# Binding the N-terminal tail and loops of a DUF448 protein

A methionine at the very start of the chain marks this site on the target, a DUF448 domain-containing protein from Actinomycetota. It tips a highly charged tail, and the rest of the site consists mostly of loops and strands rich in arginine. The binder is an 80-residue helical miniprotein.

Target sequence: MKERKAPVRTCVGCGTARDKRELVRVVRTPEGHVELDGSGKANGRGAYVCPSTDCFDAAAKRRRFTSALRVNLLEDDLERLRRDLEHLLEDRMATQGR

Starting binder: SKEARIDALAEELWGMTEKEVDATLERYEAALLREGAPKAEVLSHLFAMSDAFLDGDADAFRRAVSGYVSYVDEWRRRNQ

Computed backbone of the complex, before any changes:
């Protein structure tokens, strides 16, 4: 088997392809739970979004998380995920400011 | 040998497109669920395989395939 370096993922909000390390992963676990995956290492099916609430909101409105994760997401799930994204972005801004 | 089976399966899957891998892993899932295997355990292994495939990480992919084959062999042995 040859290595295939394909670290690129497509944002489900804007459709732009980026290095996966530049994106935020939303994961559906084997148990069926949907969470932000800050480490990128959680076991599950992933959907990727730019680190911005604009891209998150676009994906949510267009049901792109539902199709990418093959799961029905309720409004409460989306509100929770959005809040978690806001906290993650705040943490990244604090680290980046150093 | 088990190692030869793992190598053969890993090489076969590695040569597929993402869509072909997705479809194949869905068939593996469906077959194991029909046999009564616990869904979360099955998905844990299949997700590890698909994630390593998407990363393009051949070593991680072979390790995930090895884990899957070992799981299926053990589950089937216990449930004969």
């Amino acid at each position: 088997m040859k290595e295939r370096k394909a670290p690129v993922r497509t944002c489900v909000g804007c459709g732009t392809a980026r290095d996966k390390r530049e994106l935020v992963r939303v994961v559906r676990t084997p148990e069926g739970h949907v969470e932000l995956d800050g480490s990128g290492k959680a076991n599950g099916r992933g959907a990727y979004v730019c680190p911005s609430t604009d891209c998150f909101d676009a994906a949510a409105k267009r049901r792109r998380f539902t199709s990418a994760l093959r799961v029905n997401l309720l409004e409460d799930d989306l509100e929770r995920l959005r809040r978690d994204l806001e906290h993650l972005l705040e943490d990244r801004m604090a680290t980046q400011g150093r | 040998s088990k190692e030869a089976r793992i190598d053969a399966l890993a090489e076969e899957l590695w040569g597929m497109t993402e869509k072909e891998v997705d479809a194949t892993l869905e068939r593996y899932e469906a077959a194991l669920l029909r046999e009564g295997a616990p869904k979360a355990e099955v998905l844990s292994h299949l997700f590890a395989m698909s994630d390593a495939f998407l990363d393009g990480d051949a070593d991680a992919f072979r390790r995930a395939v090895s884990g899957y084959v070992s799981y299926v062999d053990e589950w089937r042995r216990r449930n004969q």

Every structure and every effect on binding here comes from a prediction model's assessment of the interface, not from measurement.

## Helix 3 and the loop after it

The first mutant, D51→N, alters a helix 3 aspartate that forms a salt bridge with target R25. It outperforms the starting design in silico and becomes the running best. N51 hydrogen-bonds to the backbone of target G44, while binder R62 gains contact with target M1 and binder A40 leaves target P30. A neutral amide may suit this spot because it can donate a hydrogen bond, which a carboxylate cannot.

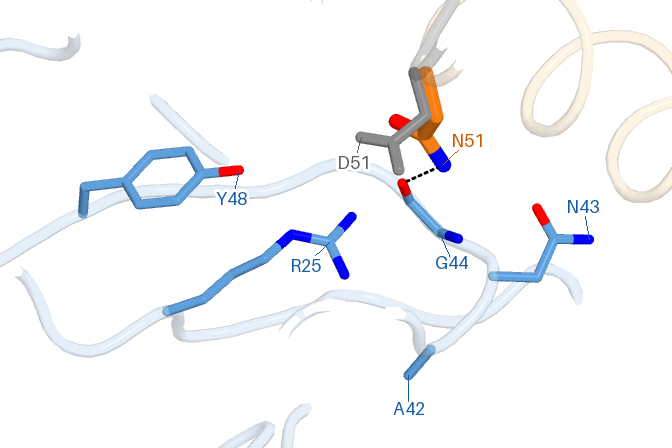
D51→N near target R25, N43 and G44, with the old side chain gray, the new one orange and target residues blue. Dashes in these pictures mark polar contacts in a single prediction; the description keeps to bonds found in a majority of the models.

G56→W replaces a loop glycine whose backbone hydrogen-bonds to that of target R4. The change is computed to be strongly unfavorable. The tryptophan lies against target K2, but the backbone bond disappears, and binder A10 and E11 lose target M1. The bulky ring probably displaces the tail.

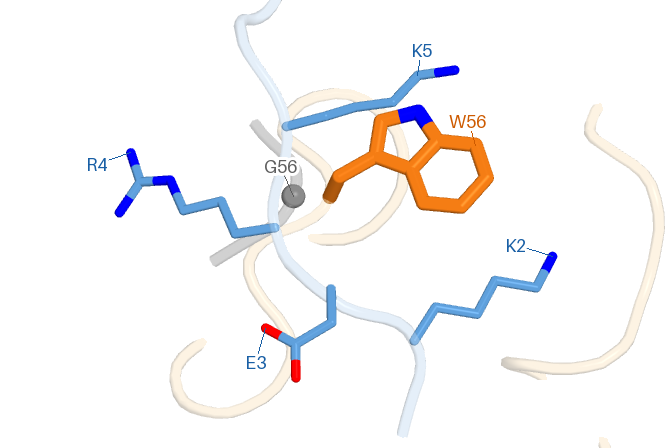
G56→W beside target K2, E3, R4 and K5.

## Helix 1 against the tail

Binder W14 rests against target M1, K2 and R4, hydrogen-bonding to the K2 backbone and, through its own backbone, to R4. The mutant W14→V is predicted to bind worse than the running best. Valine makes no lasting contact, and binder A10 and E11 again release M1. It seems too short to support the tail.

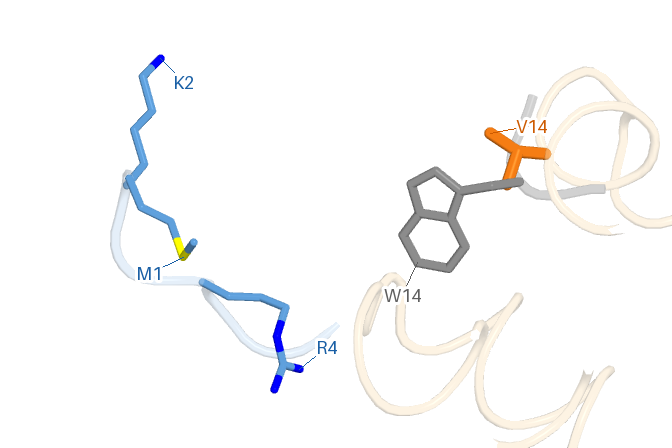
W14→V with target M1, K2 and R4.

W14→I puts a somewhat longer branched side chain in place of the same tail-contacting ring. It also underperforms in silico, and the same contacts vanish. Hydrophobicity alone apparently cannot replace the indole's broad face and hydrogen-bond donor.

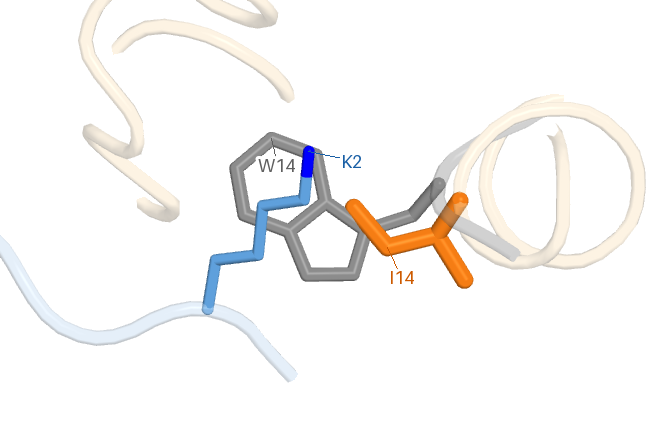
W14→I near target K2, with the old binder laid onto the new pose.

## The N43 loop and the tail's surroundings

S44→N changes a helix 3 serine that touches target P30 and hydrogen-bonds to target N43 through both backbone and side chain. The mutant is inferior by the score. Asparagine keeps the bonds to N43 but loses P30, suggesting that the smaller serine fits better between these loops.

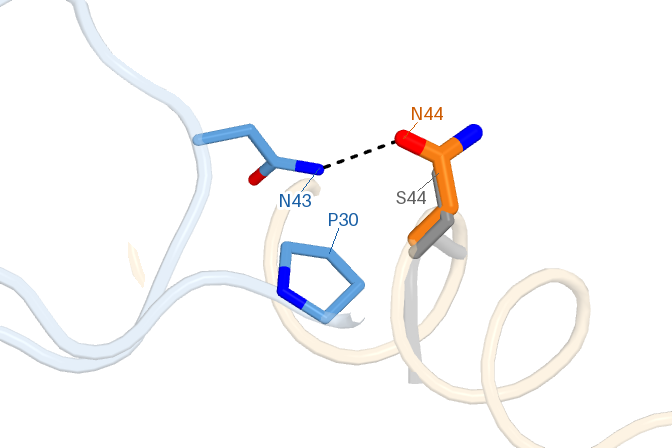
S44→N with target P30 and N43.

On helix 4, F61→D swaps a ring lying against target M1 for a carboxylate. This is predicted to destabilize the complex severely. The model cannot place the binder reliably, so new contacts cannot be read. A charge is plausibly a poor partner for methionine, and it may also disturb the binder's own packing.

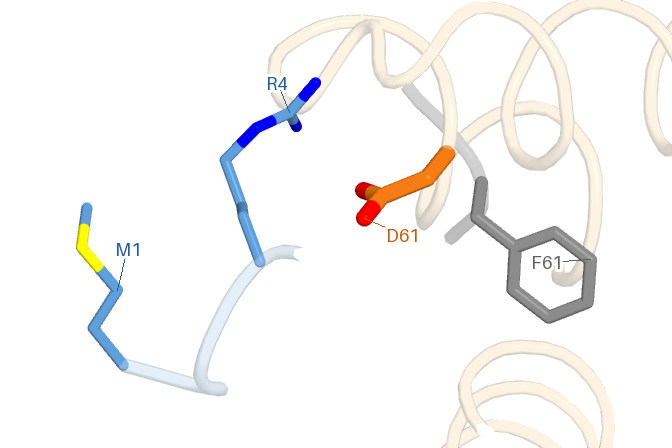
F61→D with target M1 and R4.

G15→Q adds a side chain where helix 1 only grazes target R4. The change is computed to be neutral and is not kept. Glutamine finds no steady partner, and binder E11 loses its packing against target M1. Position 15 appears peripheral.

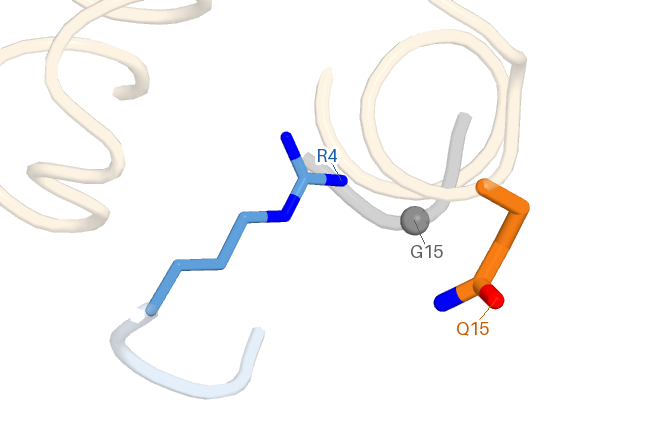
G15→Q near target R4.

Binder E11 leans on target M1 and hydrogen-bonds to its backbone. With E11→F, the design is predicted to bind about as well as the running best, which stays in place. The ring merely brushes M1, so the glutamate's contacts seem dispensable.

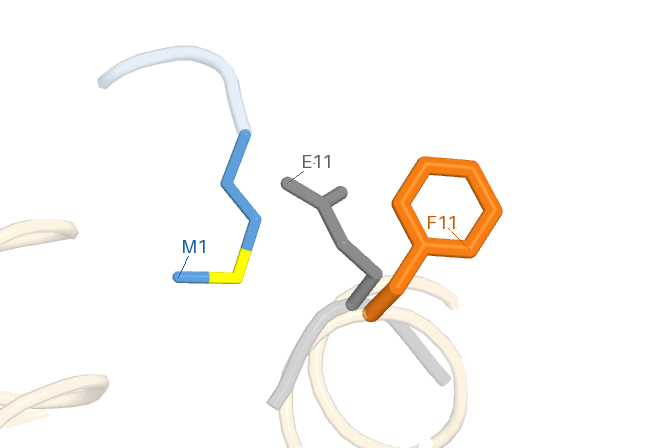
E11→F beside target M1.

F53→I replaces a helix 3 ring that sits against target R4. The mutant is level by the score and is set aside. Isoleucine still touches R4 and adds a hydrogen bond to it from the backbone, while binder G56 loses its own bond to R4. Binder A10 also leaves target M1, and binder D57 no longer sits close to target E3. These gains and losses may cancel.

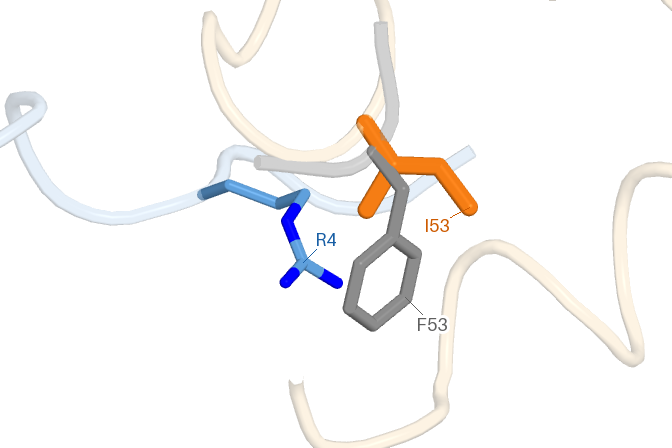
F53→I beside target R4.

W14→Q puts a flexible polar side chain where the indole meets target M1, K2 and R4. It is computed to be unfavorable. Glutamine holds no steady contact, and binder A10 and E11 lose M1, although binder A40 regains target P30. Taken with valine and isoleucine, this suggests that the tail needs the large flat ring.

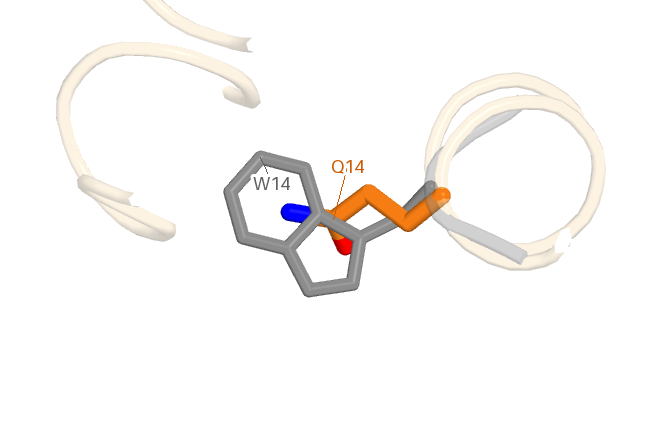
W14→Q with the old binder laid onto the new pose and no target residue close enough to draw.

## The middle of helix 3

Binder F47 nestles against target P30, G44 and R45, and F47→W enlarges its ring. The mutant is predicted to bind far worse. Tryptophan keeps those neighbors and also reaches target R28 and T29, while binder K39 ends up near the like-charged R28. The larger ring may force a poorer docking arrangement, so touching more of the target need not mean fitting it better.

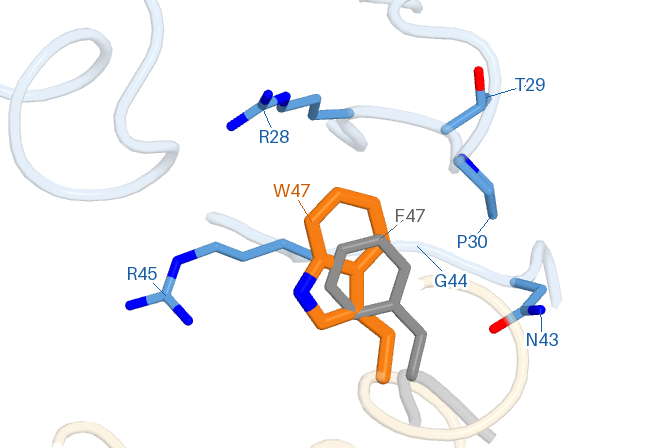
F47→W among target R28, T29, P30, N43, G44 and R45.

A48→K lengthens a residue whose backbone hydrogen-bonds to target N43. The change is predicted to stabilize the complex and joins N51 in the running best. The lysine lies against N43 in place of that bond. No salt bridge appears, so the gain may come from packing by its long aliphatic stem.

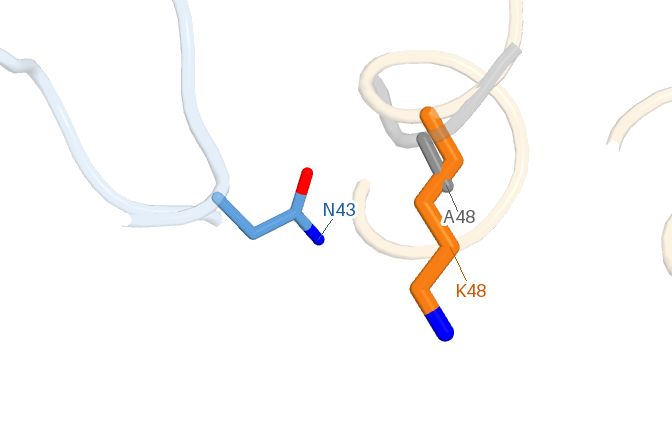
A48→K beside target N43.

## Around the start of helix 4

A58→E introduces a charge at an alanine that touches target M1 and hydrogen-bonds through its backbone to target E3. It underperforms the running best in silico. Glutamate instead contacts target K2 and forms a salt bridge with it, while binder A10 and E11 lose M1. The new ion pair probably draws the tail out of its seat.

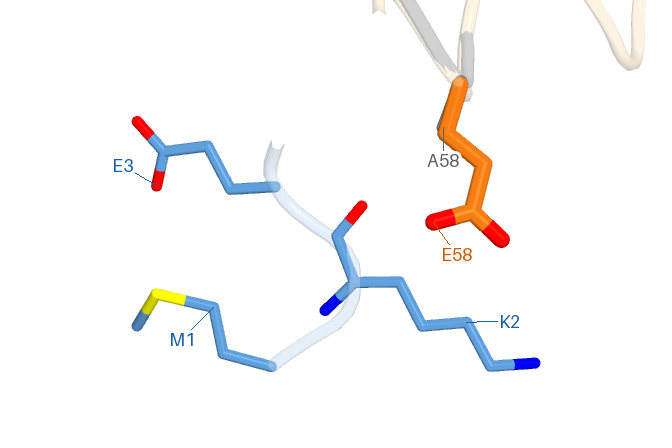
A58→E with target M1, K2 and E3.

D57→H removes a negative charge from the binder's loop, close to target E3. The mutant performs about the same in silico and is not carried forward. Histidine replaces the apparent repulsion with a hydrogen bond to E3, but water may weaken both interactions enough that the exchange matters little.

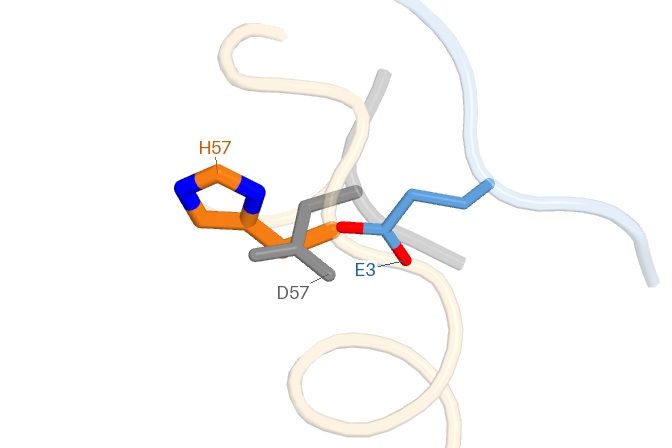
D57→H beside target E3.

## Polar contacts on helices 3 and 2

N51→Y exchanges the amide bonded to the backbone of target G44 for a phenol. The result is far inferior by the score, and the model finds no dependable placement for the binder. Tyrosine is probably too large for a space that accommodates aspartate and asparagine.

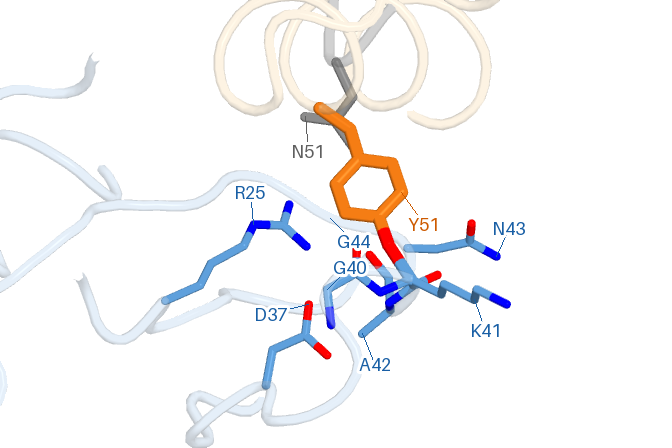
N51→Y with target R25, D37 and the stretch from G40 to G44.

E26→D shortens a helix 2 side chain that forms a salt bridge with target R70. The change is computed to be favorable and is kept. Aspartate makes the same bridge, so the contacts do not explain the gain, though a shorter side chain may give up less freedom on pairing.

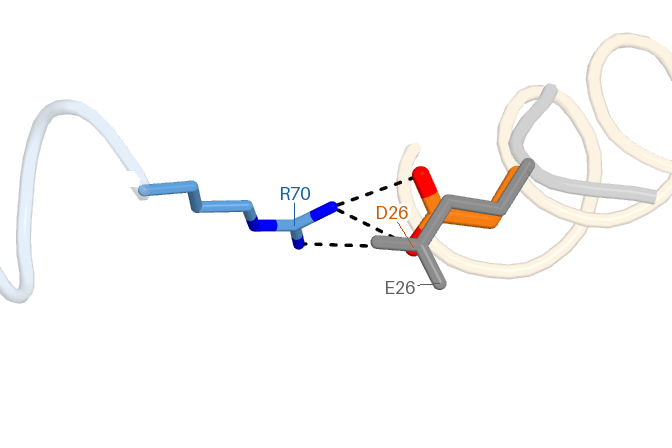
E26→D beside target R70.

## The whole interface

The overall best design carries D51→N, A48→K and E26→D. It is predicted to bind far better than the starting design, and its interface is modelled with confidence.

Final binder: SKEARIDALAEELWGMTEKEVDATLDRYEAALLREGAPKAEVLSHLFKMSNAFLDGDADAFRRAVSGYVSYVDEWRRRNQ

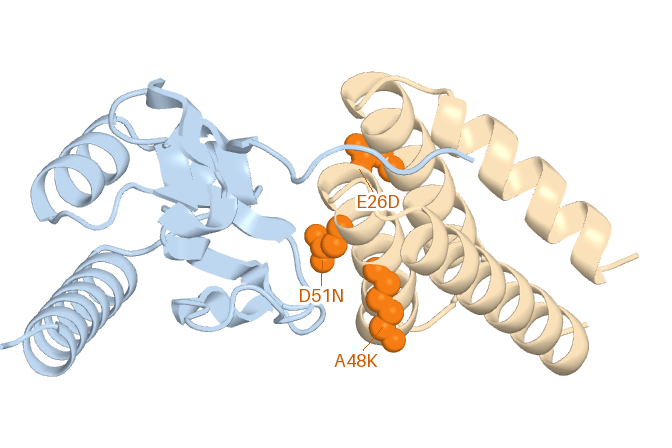
The final complex, with the target pale blue, the binder pale orange and the side chains that differ from the start as orange spheres.

At the target's tail, the predictions favor tryptophan at binder position 14 and phenylalanine at 61 around target M1, with small residues at 56 and 58 leaving the tail room. Binder positions 11, 15, 53 and 57 each tolerate the one replacement tried.

Along helix 3, facing target P30 and N43 to R45, they favor closely matched sizes: serine at 44, phenylalanine at 47, the long lysine at 48 and a compact neutral amide at 51. Acidic binder residues meet the surrounding positive charges, with aspartate preferred to glutamate at 26 opposite target R70. Binder D22 pairs with target R45 and R70, and binder D55 with target R9 and K20, though no mutant tests either.

The predictions argue against removing the rings at binder positions 14 and 61, adding bulk at 44, 47, 51 or 56, and gaining a salt bridge at 58 at the expense of the packing around target M1.